# A nanobody interface with a Bacillaceae DUF1040 protein

An arginine projected from a helix at the binding site of the target, a DUF1040 family protein from Bacillaceae. The site also held methionines, acidic side chains and a strand bearing a phenylalanine.

Target sequence: MNEKKRETERINRMLRLFQEIWETNSDMRFFQLMDMLQREYASKKNGYGKREGFELDSKGYKFPISFVDLFYLEDNVFEEFLQEYINEVENRK

Starting nanobody (VHH): EVQLVESGGGLVQAGGSLRLSCVASGILLYLYPMAWYRQPPGNERDWVATILYRDTMYADSVKGRFTVSRDNAKNTLYLQMNSLEPEDTATYYCWDSEHRIWGQGTLVTVSS

This is the structural model for those sequences.
């Protein structure tokens, strides 16, 4: 049995949401923007996807790191989050 | 040129509080993971706290006593240190992990 195909129209909706957010955070590189949004998602969702580890700097000092892994998150769930994020930023103005 | 300048260190009694500042120039602090380290006299630098966006992490030895924060308008990183202990005596450094830049340090001495 085939999985149901995802609706193509979501692509344009999500890209417009990303563009709107990025325009108000224009000093961020694309992947900084993605990192920030993934962390905002995890924060709202009780740490969903949050991973922790360590990295060493050039002098051997341990530096704790974290990232958020949203690989399995469905687009419709993330799209709803993006809209909520935009609404919250607007309400803070 | 990226520069980090720490301030706010000094002598404080055990149980007291102190707030350190790190003013940055040449970068926008909020874009990068920023950290506080400390170097006790005669010892190696130890990680204290990290902030990226709203995410914060702390060394076990300071959890519940220290709070890292930033003021984006002033491009300044803060470390609020409460319930200070003599073991907190150290030179405290601000660290920009992206550009691998240290500040000059500010000395905190906690007396018993």
């Amino acid at each position: 049995m085939n999985e149901k195909k995802r609706e193509t129209e979501r692509i344009n909706r999500m890209l417009r949401l990303f563009q709107e957010i990025w325009e108000t955070n224009s000093d961020m590189r694309f992947f900084q923007l993605m990192d920030m949004l993934q962390r905002e998602y995890a924060s709202k969702k009780n740490g969903y996807g949050k991973r922790e580890g360590f990295e060493l700097d050039s002098k051997g000092y341990k530096f704790p790191i974290s990232f958020v892994d949203l690989f399995y998150l469905e687009d419709n769930v993330f799209e709803e989050f993006l809209q909520e994020y935009i609404n919250e930023v607007e309400n803070r103005k | 040129e990226v520069q980090l300048v720490e301030s706010g260190g000094g002598l404080v009694q055990a149980g007291g509080s102190l707030r350190l500042s790190c003013v940055a120039s040449g970068i926008l602090l909020y874009l990068y993971p920023m950290a506080w380290y400390r170097q006790p006299p005669g010892n190696e630098r130890d990680w204290v706290a990290t902030i990226l966006y709203r995410d914060t992490m702390y060394a076990d030895s300071v959890k519940g006593r220290f709070t890292v924060s930033r003021d984006n308008a002033k491009n300044t990183l803060y470390l609020q240190m409460n319930s200070l202990e003599p073991e907190d005596t150290a030179t405290y450094y601000c660290w920009d992990s992206e550009h691998r830049i240290w500040g000059q340090g500010t000395l905190v001495t906690v007396s018993s």

All structures and outcomes here were computed predictions, not measurements. Residues are numbered sequentially along each chain, not by an antibody scheme. Each mutant was compared with the parent sequence, the best design up to that point, and every replacement was in the binder.

## CDR1 and CDR3

The first mutant, L28G+S97Y, replaced binder Leu28, which grazed target Asp27, and binder Ser97, which grazed target Phe63. The predicted call was worse. No reliable pose emerged, and the loss could not be assigned to either replacement.

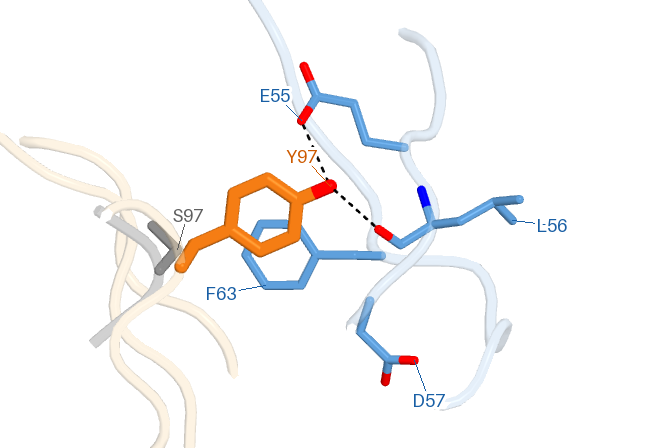
S97Y near target Glu55, Leu56, Asp57 and Phe63, with the old side chain gray, the new one orange and target residues blue. Only one of the repeated predictions is pictured each time, with dashes for its possible hydrogen bonds; some don't hold up in repeat predictions, and the text doesn't count them.

L31N replaced a CDR1 leucine that packed against target Asp27 and Met28 and made a backbone hydrogen bond to target Gln32. Per the model, it probably lowered affinity. The complex could not be placed with confidence, but a polar amide may be a poor substitute for leucine beside methionine.

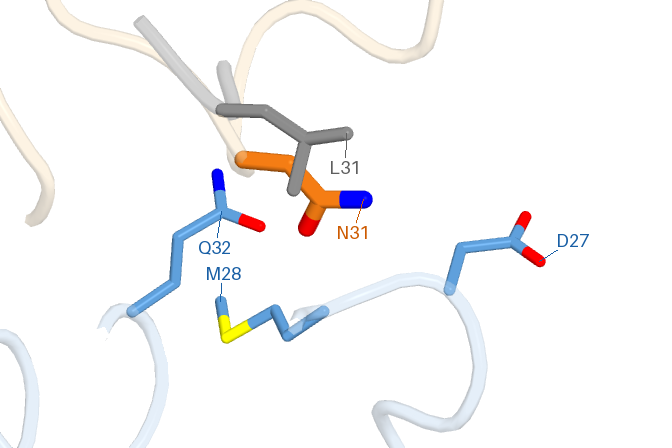
L31N beside target Asp27, Met28 and Gln32.

## The target helix and its neighboring loop

Y53W enlarged a CDR2 tyrosine that lay against target Met28, Asp35, Met36 and Arg39 and hydrogen-bonded to the target's Gln32 backbone. For predicted binding, it was highly beneficial, and this mutant became the parent sequence. Trp53 packed against target Met28, Gln32 and Met36 and hydrogen-bonded to Asp35, while binder Leu52 eased away from target Arg39. The larger indole probably covered the methionines better while still offering a hydrogen-bond donor.

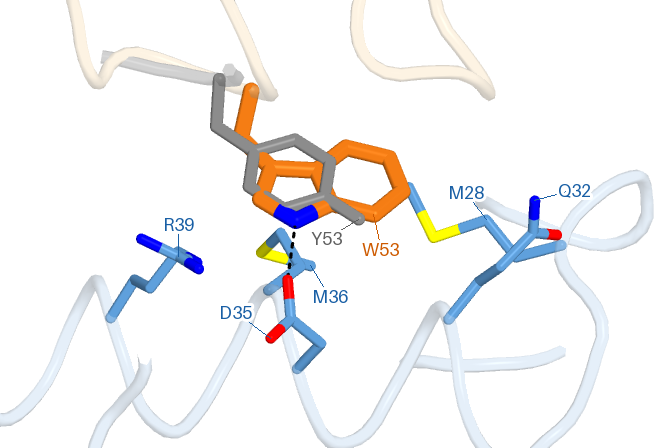
Y53W among target Met28, Gln32, Asp35, Met36 and Arg39.

L31G removed the side chain resting on target Asp27 and Met28. It appeared detrimental to modelled binding. Gly31 only brushed target Gln32, and new contacts from binder Tyr37, Thr50 and Leu52 apparently failed to offset the lost packing.

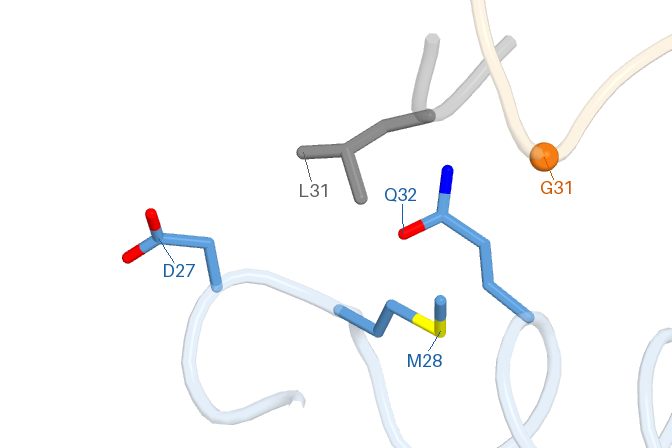
L31G beside target Asp27, Met28 and Gln32.

L31A trimmed the same leucine to a methyl group. The mutant was predicted to bind far worse and yielded no dependable pose. Alanine was probably too short to reproduce the packing, although the contacts did not explain why it cost more than glycine.

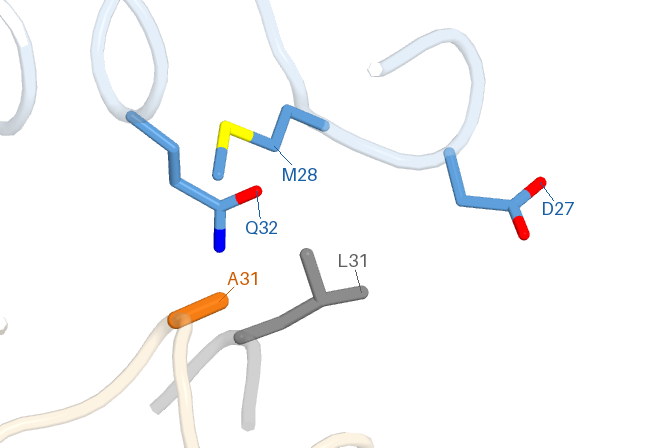
L31A beside target Asp27, Met28 and Gln32.

D55R reversed the charge of a CDR2 aspartate that leaned on target Arg39 and formed salt bridges with both it and target Lys50. The computed call was far worse. The pose was uncertain, but arginine would forfeit both bridges and probably repel its former partners.

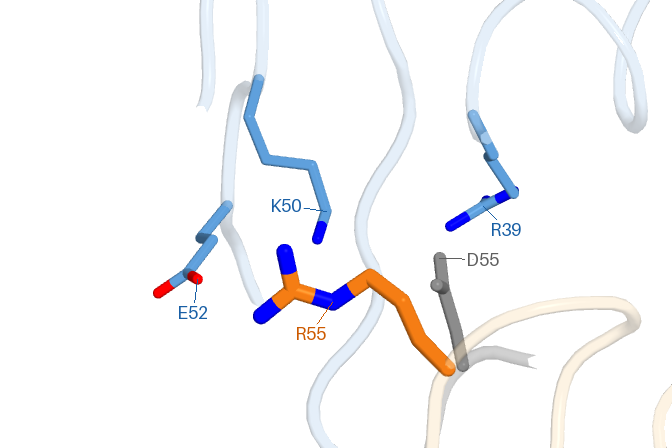
D55R, laid onto the earlier design's pose, with target Arg39, Lys50 and Glu52.

L52F put an aromatic ring where a CDR2 leucine lightly touched target Asp35 and Arg39. According to the model, affinity probably fell. Phe52 packed against target Arg39 while binder Asp55 lost its own packing there, suggesting that the ring displaced a useful contact.

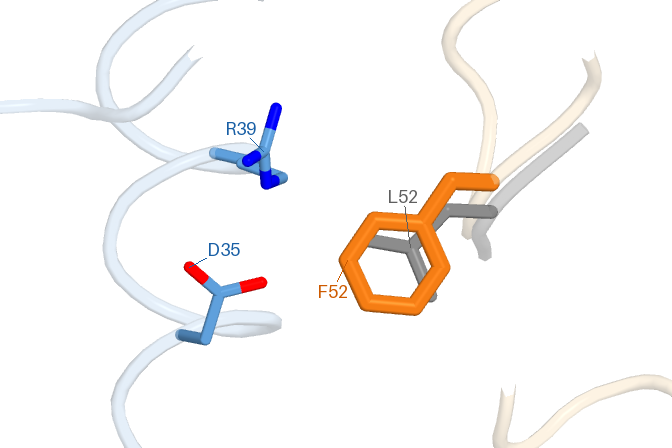
L52F near target Asp35 and Arg39.

L31K introduced a positive charge where leucine met target Asp27 and Met28. As far as predicted binding went, it was strongly detrimental. Lys31 formed a salt bridge with target Asp27 and kept the backbone hydrogen bond, but lost target Met28, and binder Leu28 stopped packing against Asp27. An ion pair seemed unable to replace the nonpolar contact.

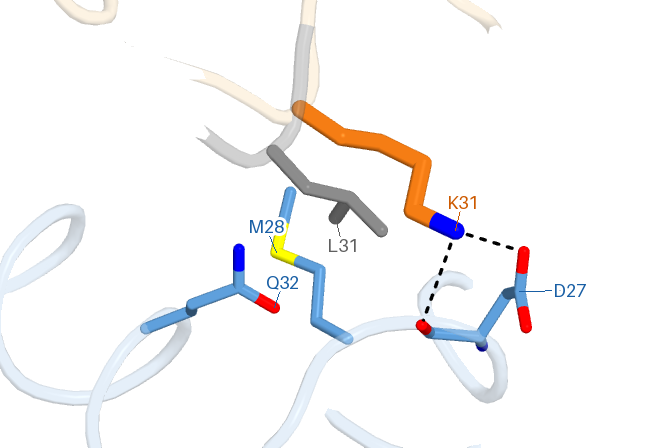
L31K beside target Asp27, Met28 and Gln32.

W53M replaced the indole that covered target Met28, Gln32 and Met36 and bonded to Asp35. It appeared very damaging to computed binding, and no trustworthy pose was obtained. Hydrophobicity alone was probably insufficient, since methionine lacks both a broad ring and a side-chain donor.

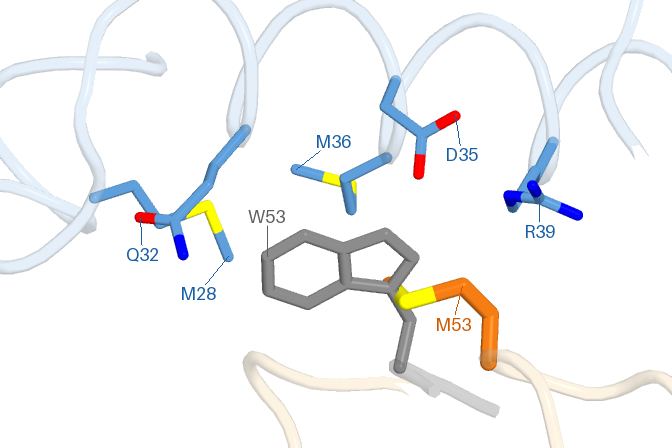
W53M among target Met28, Gln32, Asp35, Met36 and Arg39.

## Contacts across helix, loop and strand

L52Q exchanged the leucine loosely touching target Asp35 and Arg39 for glutamine. Given this replacement, the nanobody was expected to bind better, and it became the parent sequence. Gln52 packed against target Arg39 and Ile65 and hydrogen-bonded to the backbone and side chain of target Ser66, plausibly anchoring CDR2 to the strand.

Elsewhere, binder Tyr30 gained packing against target Met28, and binder Asp55 against target Lys50. Binder Trp53 left target Gln32 and moved its hydrogen bond from target Asp35 to Glu40, while binder Glu44 lost contact with target Tyr61.

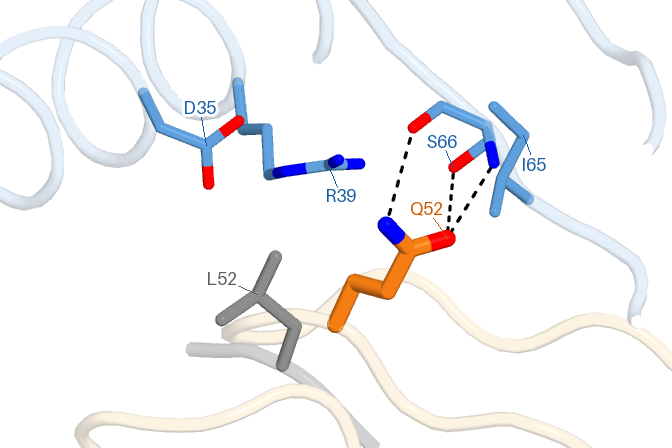
L52Q with target Asp35, Arg39, Ile65 and Ser66.

Y30R replaced the CDR1 tyrosine now resting on target Met28. The predicted call was no real difference, so tyrosine was retained. Arg30 formed a salt bridge with target Asp27, perhaps an even trade for the lost packing.

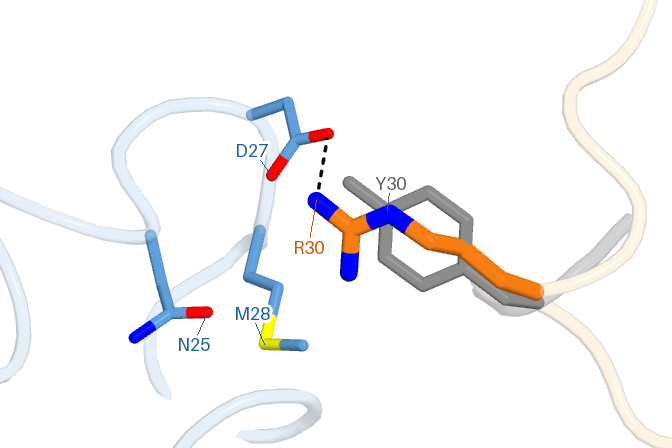
Y30R near target Asn25, Asp27 and Met28.

L31N was then made in this parent sequence, where Leu31 still contacted target Asp27, Met28 and Gln32. Per the model, it probably reduced affinity again. Asn31 only skimmed Met28 and lacked the backbone hydrogen bond, and binder Leu28 lost its packing against target Asp27, consistent with leucine helping to seat CDR1.

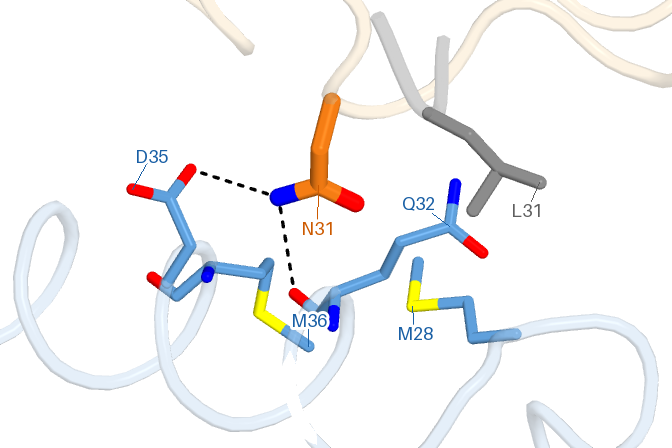
L31N, with the old binder laid onto the new pose, near target Met28, Gln32, Asp35 and Met36.

D55E added one methylene to the aspartate packed and paired with target Arg39 and Lys50. In terms of predicted binding, it was severely detrimental. Both salt bridges survived, but the packing did not. Binder Gln52 switched its hydrogen bonds from target Ser66 to Asp35 and Arg39, and binder Tyr30 left target Met28. The extra length probably shifted CDR2.

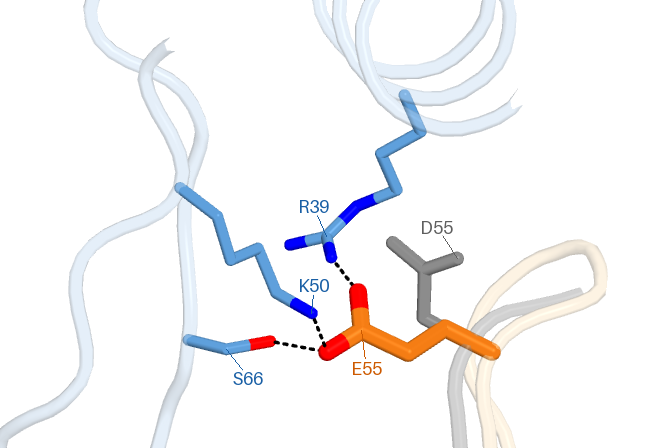
D55E with target Arg39, Lys50 and Ser66.

Q52E placed an acid where glutamine touched target Arg39 and Ile65 and bonded to Ser66. It appeared highly detrimental to modelled binding. The glutamate formed a salt bridge with Arg39 but lost the strand contacts. Binder Asp55 and Met57 also lost packing, although binder Tyr37 gained some. A likely cause was that a carboxylate, unlike an amide, cannot donate hydrogen bonds.

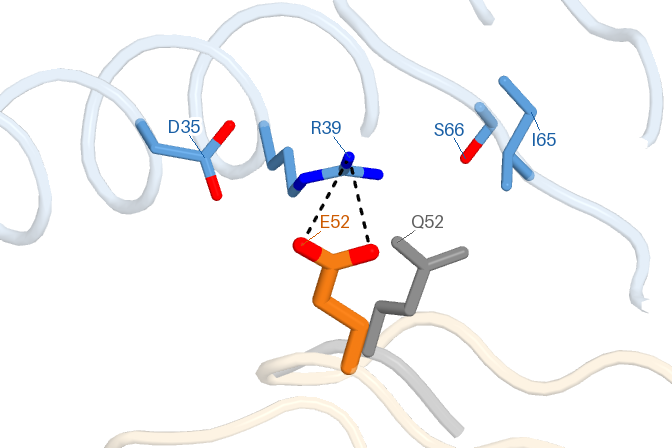
Q52E with target Asp35, Arg39, Ile65 and Ser66.

## The strand surface around target Phe63

T50R replaced a CDR2 threonine that scarcely reached target Pro64. The mutant was predicted to bind worse. Arg50 packed against target Phe63 and hydrogen-bonded to Ser66 and the Pro64 backbone, but approached the like-charged target Arg39. Binder Gln52 again traded its Ser66 bonds for the helix, and binder Tyr30 left target Met28. These disturbances may have outweighed the gains.

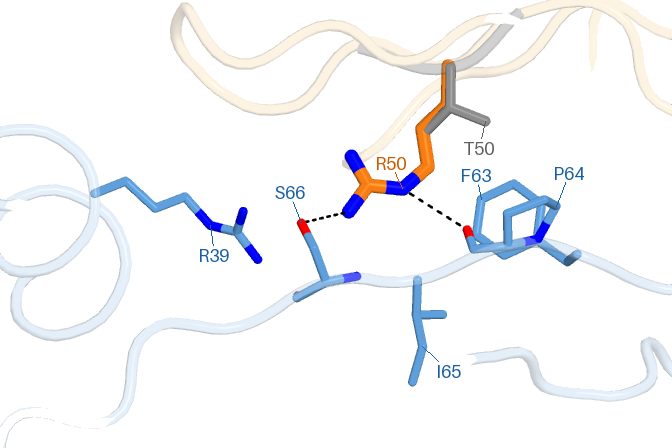
T50R with target Arg39, Phe63, Pro64, Ile65 and Ser66.

P33R+S97H changed a CDR1 proline and a CDR3 serine, neither in steady contact with the target. The computed call was better, and both replacements were kept. Arg33 formed a salt bridge and His97 a hydrogen bond with target Glu55. Both packed against target Phe63, as did binder Ala35 and Tyr37, and binder Arg54 gained a hydrogen bond to target Ser43.

Enclosing Phe63 and pairing with Glu55 probably outweighed the costs: Arg33 lay near target Arg39, binder Tyr30 left target Met28, and binder Gln52 lost its bond to the target's Ser66 side chain. Neither replacement was tested alone, so neither could be credited separately.

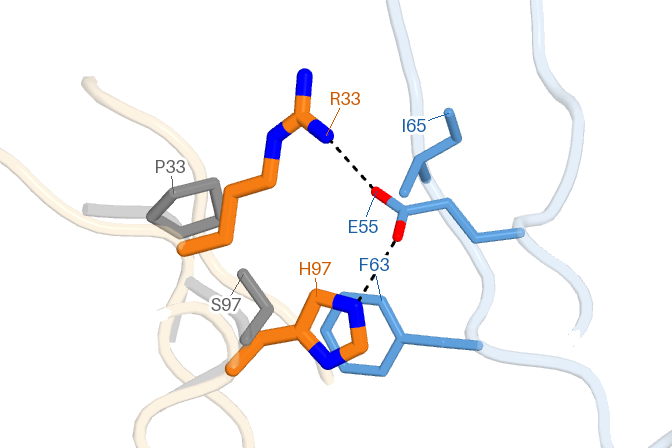
P33R+S97H with target Glu55, Phe63 and Ile65.

## The assembled interface

The best design carried P33R+L52Q+Y53W+S97H. It had a confidently modelled interface and was predicted to bind far better than the starting nanobody.

Final sequence: EVQLVESGGGLVQAGGSLRLSCVASGILLYLYRMAWYRQPPGNERDWVATIQWRDTMYADSVKGRFTVSRDNAKNTLYLQMNSLEPEDTATYYCWDHEHRIWGQGTLVTVSS

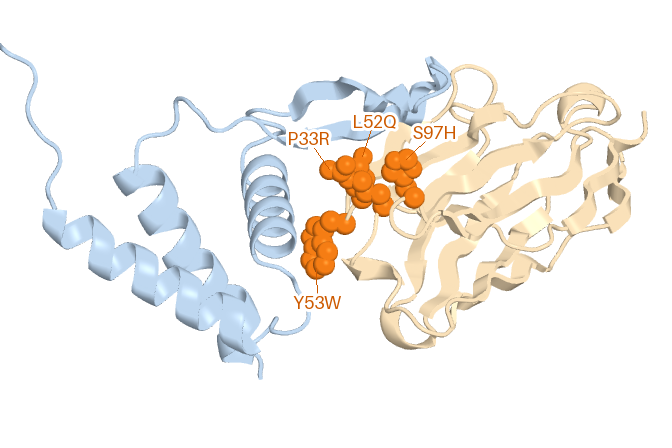
The whole final complex, with the target pale blue, the binder pale orange and side chains that differ from the start as orange spheres.

The predictions favored leucine at binder position 31 against target Asp27 and Met28, and tryptophan at 53 across target Met28 and Met36. Around target Arg39, they favored a neutral glutamine at binder position 52, reaching the target's Ser66 backbone, and a short aspartate at 55, also pairing with target Lys50. Binder Arg33 and His97, taken together, suited target Glu55 and Phe63, while binder position 30 accepted tyrosine or arginine.

They disfavored small, polar or charged replacements at binder position 31, methionine at 53, phenylalanine or glutamate at 52, a longer or positive side chain at 55, and arginine at 50. A new salt bridge did not improve predicted binding when it came in place of that residue's existing packing or hydrogen bonds.